Antibody variants against translation initiation factor IF-1

The target is translation initiation factor IF-1 from Buchnera aphidicola subsp. Acyrthosiphon pisum: MSKEENIEMQGVVIDTLPNTMFRVELENKHIVTAHISGKMRKNYIRILTGDKVTVELTPYDLTKGRIIFRSR

The starting antibody Fv has a heavy chain (HC) and a light chain (LC), each numbered sequentially: VH: EVQLVQSGAEVKKPGSSVKVSCKASGGIIIGLIVSWVRQAPGQGLEWMGGIIPLFDTINYAQKFQGRVTITADESTSTAYMELSSLRSEDTAVYYCARVIPNFKTGNKMLDSWGQGTLVTVSS VL: NFMLTQPHSVSESPGKTVTISCTRSSGIIGNNYVYWYQQRPGSAPTTVIYRNDKRMSGVPDRFSGSIDSSSNSASLTISGLKTEDEADYYCQSHDKSLNAVVFGGGTKLTVL

Computed backbone of the complex, before any changes:
Amino acid sequence: MSKEENIEMQGVVIDTLPNTMFRVELENKHIVTAHISGKMRKNYIRILTGDKVTVELTPYDLTKGRIIFRSR
Amino acid sequence: EVQLVQSGAEVKKPGSSVKVSCKASGGIIIGLIVSWVRQAPGQGLEWMGGIIPLFDTINYAQKFQGRVTITADESTSTAYMELSSLRSEDTAVYYCARVIPNFKTGNKMLDSWGQGTLVTVSS
Amino acid sequence: NFMLTQPHSVSESPGKTVTISCTRSSGIIGNNYVYWYQQRPGSAPTTVIYRNDKRMSGVPDRFSGSIDSSSNSASLTISGLKTEDEADYYCQSHDKSLNAVVFGGGTKLTVL
Repeated sequence: MSKEENIEMQGVVIDTLPNTMFRVELENKHIVTAHISGKMRKNYIRILTGDKVTVELTPYDLTKGRIIFRSR
Repeated sequence: EVQLVQSGAEVKKPGSSVKVSCKASGGIIIGLIVSWVRQAPGQGLEWMGGIIPLFDTINYAQKFQGRVTITADESTSTAYMELSSLRSEDTAVYYCARVIPNFKTGNKMLDSWGQGTLVTVSS
Repeated sequence: NFMLTQPHSVSESPGKTVTISCTRSSGIIGNNYVYWYQQRPGSAPTTVIYRNDKRMSGVPDRFSGSIDSSSNSASLTISGLKTEDEADYYCQSHDKSLNAVVFGGGTKLTVL
């Protein structure tokens, strides 16, 4: 059963921030702050500047989200 | 804990325009979704339109298409609604409200409301 | 597009139960969430029920929402009525075709 899902957007990691946070430039050129998803953290996925990512934006503040997928 | 503070009451003549402001004091407007709703004296709520500033997405109710302009200014954390060609029927309290969307279903919950701005259109 | 029809007014005594209906004119009510707003005189509306039947934080559990597929309607039920519940109540749903917010006409609740 699916949860209510947030909007997903593609972006590129442009900066790493404290506390496992990342600055991501979305396809629309807006910059959001995202943390790594718990699932990716459990699988030891590392996120680096330049990585292409999928970000799930929160409906409460669209400038914030979580990284749910990293592509190569 | 987003709070929305609107501009003060206005009295306008028919045929003129009004621009109501809505400042987000608890959050950054660029990350919010804002709707505008009006309520004529003794009447119900009427949705006018909304904006998603991050995506430059604006949607107007059909009734107001062509007369309403909704904008947002990131530098001042303020959304605006401008209604042109005012008529006496446009006398109402105008509200802004922060929207919590469900992007899968398209449903919108109006979570936090501004205090309202009375616009009176009279000659 | 569609309309949401509510009774213009309802009244009931303190301690009793009232139900405010919200009937959708076309399309299926259960295909879109229904939200309920309370507006006290002179104040902006506040959300009391979201997604058909869920209470907002701070809303007493005597408020409940439901969907009735057979009458194509939503209902707001307030039990144990208090004088503080006297307000206007609006239902709201989504119009997919217009990507629009639709409000019901509103119901004035009087607690006598």

All structures and binding effects described here are computed, and none is measured.

Problem: Is aspartate in place of both HC Ile30 and HC Leu32 a neutral change for binding?

Solution: No, it is predicted to be very detrimental. In the starting CDR-H1, HC Ile30 rests against target His30 and HC Leu32 grazes target Tyr60. The candidate cannot be placed reliably on the target, so its contacts are unknown, but two charges may be poor replacements for nonpolar side chains here. The starting design stays.

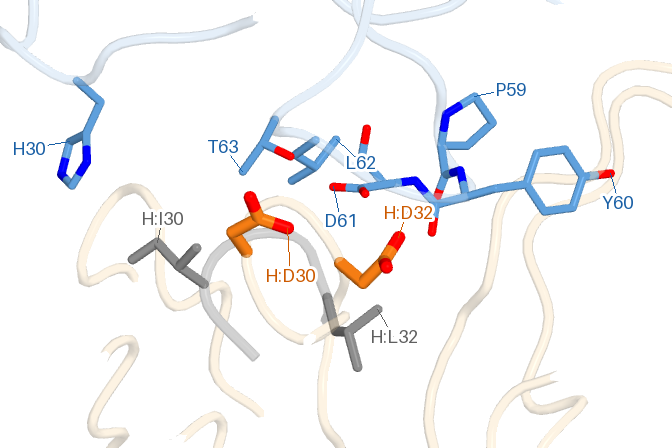
Aspartate in place of HC Ile30 and HC Leu32, laid onto the earlier pose, with old side chains gray, new ones orange, and target His30, Pro59, Tyr60, Asp61, Leu62 and Thr63 blue. Each close-up shows one of several predicted models, with close polar atoms joined by dashes; the description keeps to bonds found in a majority of the models.

Problem: With leucine in place of HC Ile100 and arginine in place of HC Lys104, which way does binding move?

Solution: Downward, by prediction, and neither is kept. In CDR-H3, the isoleucine lies against target Tyr60 and the lysine forms a salt bridge with target Glu5. Both substitutions preserve chemical character, which suggests that shape matters, but no dependable pose shows what changes.

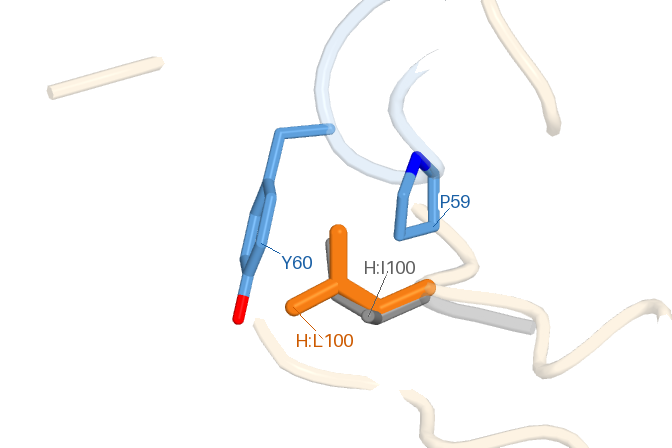
Leucine in place of HC Ile100, laid onto the earlier pose beside target Pro59 and Tyr60.

Problem: Would phenylalanine in place of HC Ile33, with valine in place of HC Pro101, be a gain or a loss?

Solution: A large predicted loss, so the starting design stands. The isoleucine meets target Leu62 and the proline meets target Pro59. The new pose is uncertain: the aromatic ring may crowd its site, or losing proline may loosen CDR-H3.

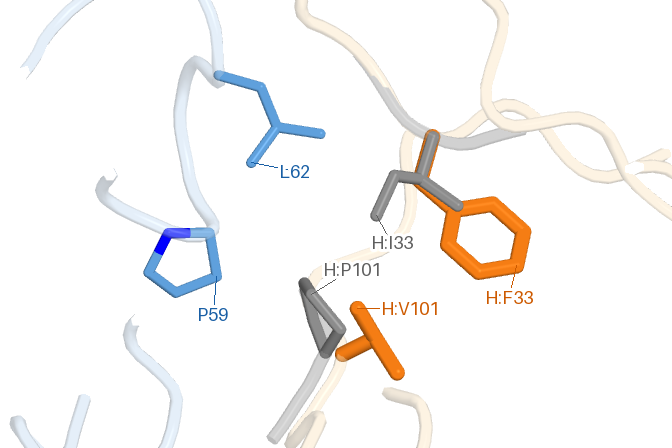
Valine in place of HC Pro101 and phenylalanine in place of HC Ile33, with target Pro59 and Leu62.

Problem: Would methionine in place of HC Leu54 make a stronger or a weaker candidate?

Solution: Stronger, the prediction suggests, and it becomes the best design so far. In CDR-H2, leucine contacts target His30 and Leu62, and its backbone hydrogen-bonds to target Asn28 and His30. Methionine gives up the hydrogen bond to His30, retains the rest and reaches target Thr63. Its longer, flexible side chain probably follows this surface better.

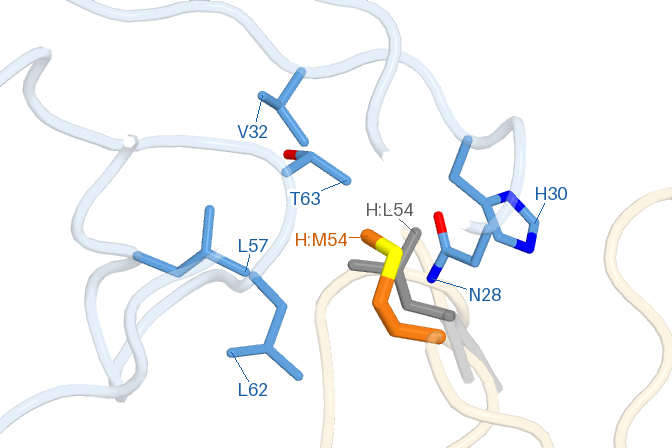
Methionine in place of HC Leu54, among target Asn28, His30, Leu62 and Thr63.

Problem: Is binding indifferent to leucine in place of HC Asp111 together with lysine in place of LC Arg51?

Solution: No, the pair is computed to be beneficial, and both carry forward. In CDR-L2, arginine's salt bridge with target Glu4 gives way to lysine's with target Glu5, so a positive charge still faces this acidic helix. HC Phe103 also regains a starting contact with target Asn6. HC position 111 makes no lasting target contact before or after, and the credit cannot be divided.

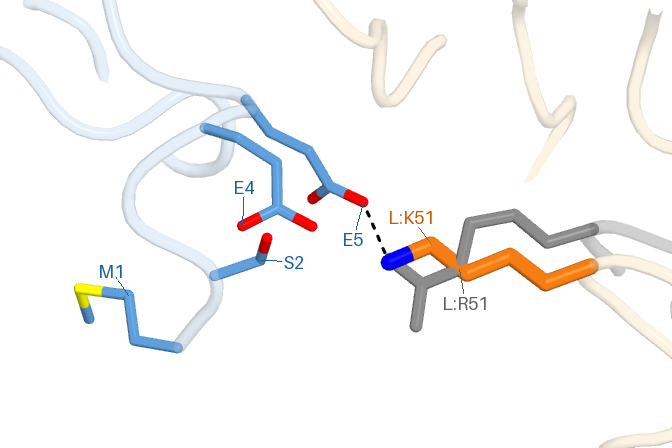
Lysine in place of LC Arg51, near target Glu4 and Glu5.

Problem: In which direction does binding go with arginine in place of both HC Gly31 and HC Phe103?

Solution: Steeply downward in the prediction, and both are dropped. The glycine backbone hydrogen-bonds to that of target Leu62. The phenylalanine makes a similar bond with target Glu5 and nestles against target Asn6, Ile7, Pro59 and Leu62. Long, charged side chains plausibly suit neither the close backbone approach nor the largely nonpolar patch, though no reliable pose emerges.

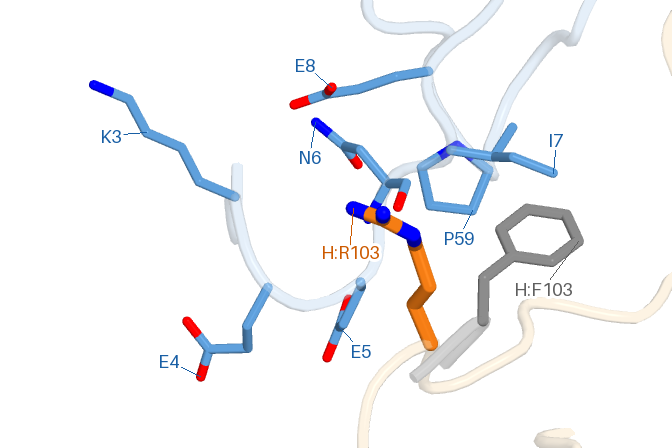
Arginine in place of HC Phe103, laid onto the earlier pose near target Glu5, Asn6, Ile7 and Pro59.

Problem: Does binding gain or lose from leucine in place of HC Phe55 and aspartate in place of HC Asn107?

Solution: It is predicted to gain, and both join the best design so far. Leucine covers target Ile7 and Met9 as phenylalanine does, while neither residue at HC position 107 holds a target contact. Nearby, HC Asp56 and the HC Pro53 backbone gain hydrogen bonds to target His30, and HC Met54 reaches target Val32. The smaller side chain may let CDR-H2 settle closer, though its effect is not isolated.

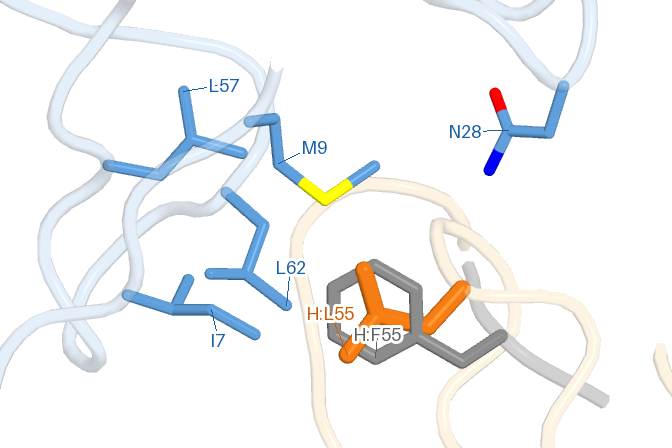
Leucine in place of HC Phe55, beside target Ile7 and Met9.

Problem: Is a candidate with alanine in place of HC Ile28 and valine in place of HC Ile33 stronger or weaker?

Solution: Stronger, as modelled, and both are retained. Alanine loses isoleucine's contact with target Thr63, and valine only brushes target Leu62, where isoleucine fits snugly. The contacts do not explain this improvement.

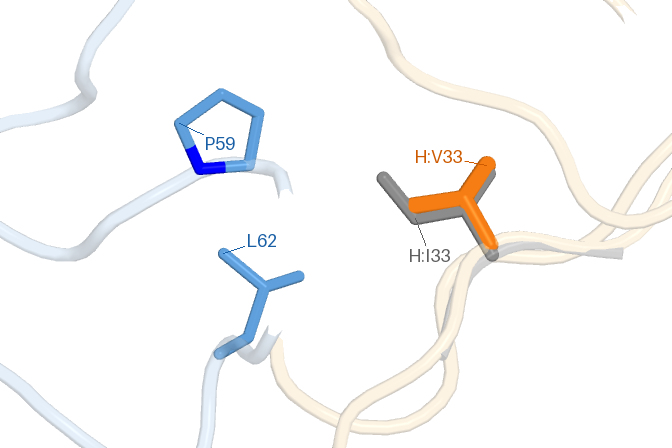
Valine in place of HC Ile33, with target Pro59 and Leu62.

Problem: Is leucine in place of HC Ile30 neutral as far as binding goes?

Solution: Yes, predicted binding is about the same, and isoleucine stays. Leucine sits more fully against target His30 and Thr63, which isoleucine only skims. Either nonpolar side chain seems acceptable, and the extra contact brings no clear benefit.

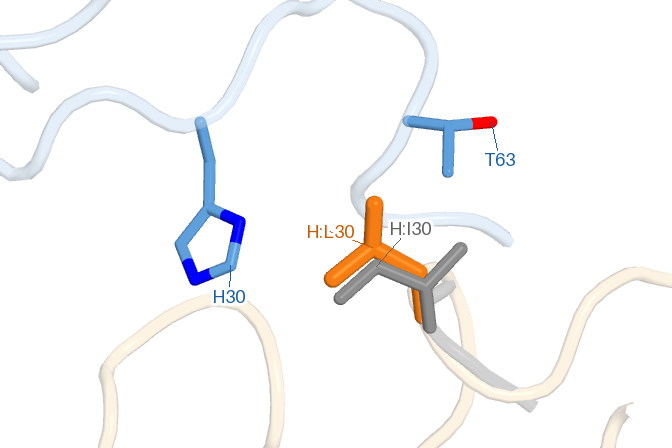
Leucine in place of HC Ile30, beside target His30 and Thr63.

Problem: Which way does binding shift with phenylalanine in place of HC Met54 and aspartate in place of HC Asn102?

Solution: Downward, as computed, so neither is adopted. The ring keeps methionine's contacts and adds target Leu26 and Leu57, but HC Leu55 leaves target Ile7 and Met9, and HC Pro53 loses its bond to target His30. Meanwhile, an asparagine lying against target Glu5 becomes a negative charge near target Glu4. Loop displacement and repulsion could each contribute.

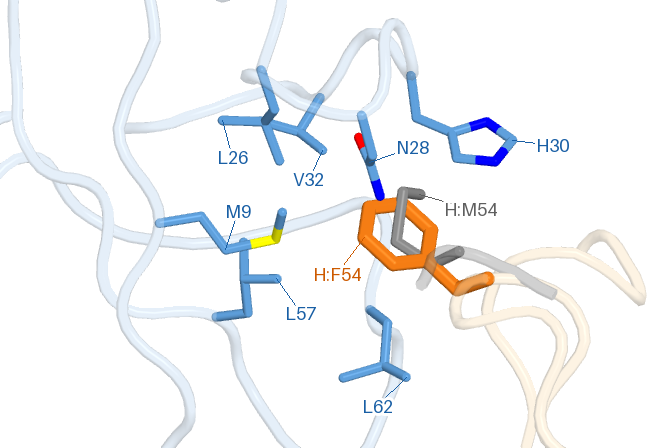
Phenylalanine in place of HC Met54, among target Leu26, His30, Val32, Leu57 and Leu62.

Problem: Would histidine in place of HC Leu55, with leucine in place of HC Arg98, bring a gain or a loss?

Solution: A large loss is predicted, and both are set aside. The more polar histidine makes only glancing contact with target Ile7, Met9 and Asn28. Leucine's side chain cannot reproduce arginine's hydrogen bond to the target Tyr60 backbone. HC Pro53 and HC Asp56 also lose their bonds to target His30, and HC Met54 leaves target Val32, so the cost may be spread over both loops.

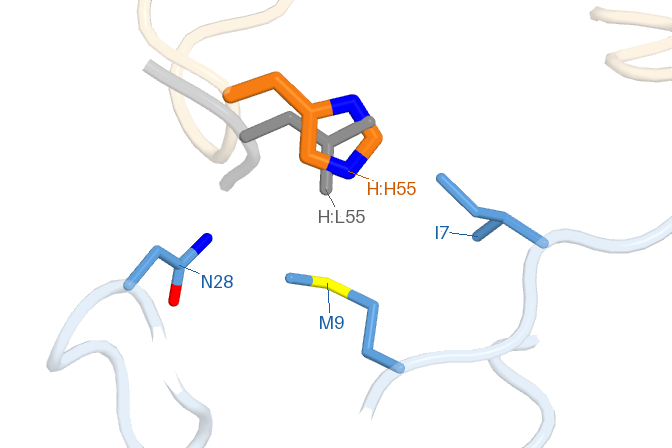
Histidine in place of HC Leu55, near target Ile7, Met9 and Asn28.

Problem: Would lysine in place of HC Arg98 and threonine in place of LC Lys51 give a stronger or a weaker binder?

Solution: Weaker, by prediction, leaving the best design so far unchanged. The new lysine preserves the hydrogen bond to the target Tyr60 backbone, but short, uncharged threonine loses the salt bridge with target Glu5. HC Phe103 also loses packing against target Glu5, Asn6 and Pro59. This points toward the LC substitution without clearing its partner.

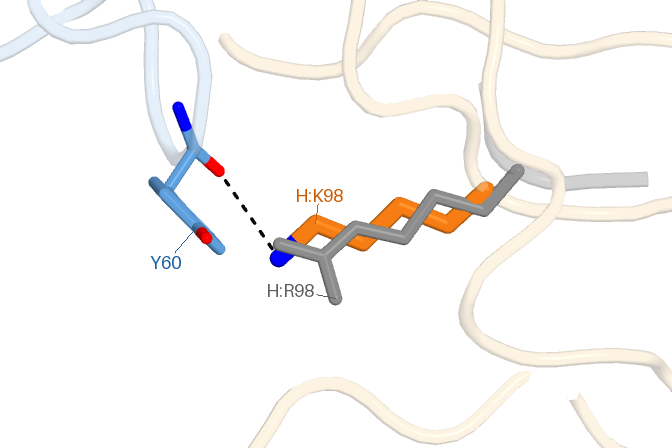
Lysine in place of HC Arg98, beside target Tyr60.

Problem: Is phenylalanine in place of HC Met54 neutral when paired with arginine in place of LC Lys51?

Solution: No, the pair is expected to be detrimental and is not kept. The ring again reaches target Leu26 and Leu57 while its neighbours let go: HC Leu55 of target Met9, and HC Pro53 and HC Asp56 of target His30. Arginine, despite its charge, loses the bridge to target Glu5 and finds no steady partner. The repeated CDR-H2 disturbance suggests the ring is too bulky, though both candidates carrying it have a second substitution.

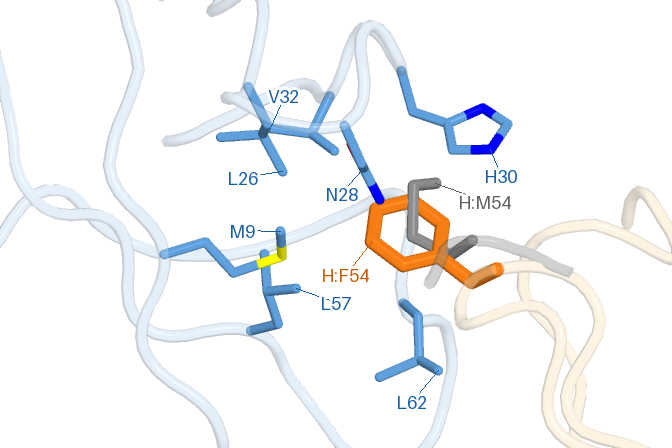
Phenylalanine in place of HC Met54, with target Met9, Leu26, His30 and Leu57.

Problem: Where does binding head with arginine in place of HC Ile100 and phenylalanine in place of LC Lys51?

Solution: Downward in the model, and neither carries forward. Arginine retains isoleucine's contact with target Tyr60, hydrogen-bonds to it, touches target Pro59 and forms a salt bridge with target Glu4. HC Leu111 also reaches that tyrosine. However, the LC bridge to target Glu5 disappears, as does HC Phe103's packing against target Glu5, Asn6 and Pro59. These losses may outweigh the additions.

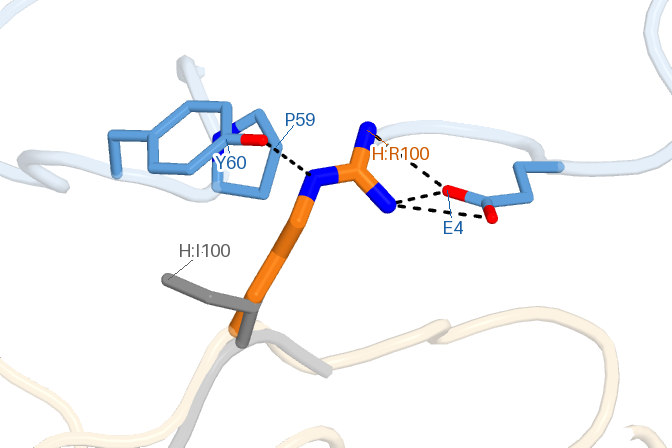
Arginine in place of HC Ile100, with target Glu4, Pro59 and Tyr60.

Problem: Is aspartate in place of HC Pro101, with tryptophan in place of HC Phe103, a gain or a loss?

Solution: A large computed loss, so both are discarded. Aspartate scarcely reaches target Pro59, against which proline rests. Tryptophan keeps the backbone bond to target Glu5 and contact with target Asn6 and Ile7, but no longer lies against target Glu5, Pro59 or Leu62. HC Lys104 shifts from target Glu4 to Glu5, and LC Lys51 loses its salt bridge. A new charge and a larger ring probably fit the nonpolar patch poorly.

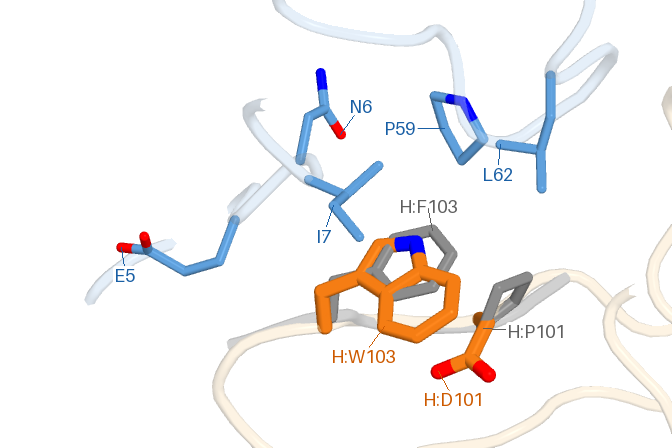
Tryptophan in place of HC Phe103 and aspartate in place of HC Pro101, with target Glu5, Asn6, Ile7, Pro59 and Leu62.

Problem: Do asparagine in place of HC Gly31 and tyrosine in place of HC Pro101 make a stronger or a weaker candidate?

Solution: Much weaker, the prediction suggests, and neither is taken up. Glycine supplies the backbone bond to target Leu62, and proline the contact with target Pro59. Larger side chains may obstruct both approaches, but the pose is too uncertain to tell.

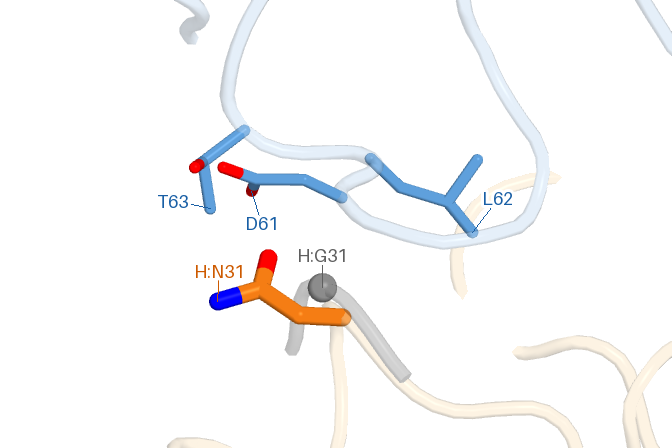
Asparagine in place of HC Gly31, laid onto the earlier pose near target Asp61, Leu62 and Thr63.

The best design overall carries the substituted residues HC Ala28, Val33, Met54, Leu55, Asp107 and Leu111, along with LC Lys51. It is predicted to bind far better than the start, and its interface is modelled with confidence.

Its sequence is: VH: EVQLVQSGAEVKKPGSSVKVSCKASGGAIIGLVVSWVRQAPGQGLEWMGGIIPMLDTINYAQKFQGRVTITADESTSTAYMELSSLRSEDTAVYYCARVIPNFKTGDKMLLSWGQGTLVTVSS VL: NFMLTQPHSVSESPGKTVTISCTRSSGIIGNNYVYWYQQRPGSAPTTVIYKNDKRMSGVPDRFSGSIDSSSNSASLTISGLKTEDEADYYCQSHDKSLNAVVFGGGTKLTVL

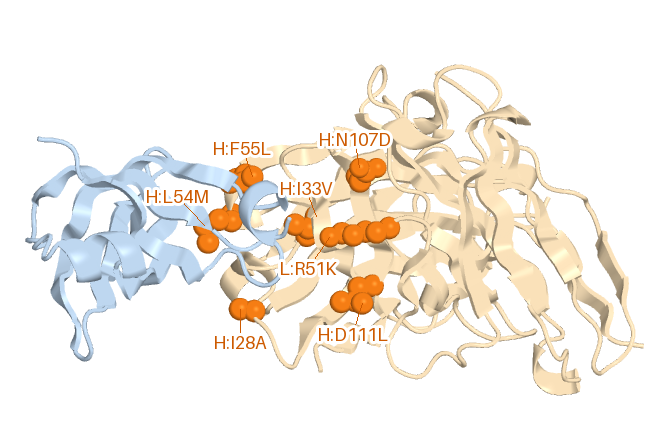
The whole final complex, with the target pale blue, the binder pale orange and side chains that differ from the start as orange spheres.

What, then, does this target want? Around target Pro59, Tyr60 and Leu62, the predictions favor closely fitted nonpolar side chains in HC Ile100, Pro101 and Phe103, a hydrogen-bond donor in HC Arg98, and the bare backbone of HC Gly31. Along the target's strands, they favor flexible HC Met54 against His30 and Val32 and moderately sized HC Leu55 against Ile7 and Met9, with HC Asp56 and the HC Pro53 backbone bonding to target His30. At the acidic helix, they favor LC Lys51 paired with target Glu5.

The cautions come from paired substitutions and are therefore less certain. The predictions favor leaving HC Gly31, Pro101 and Phe103 intact, keeping aspartate out of HC positions 30, 32 and 102, and avoiding aromatic rings at HC positions 54 and 55. They also favor preserving the fit of neighbouring residues over adding contacts at any one position.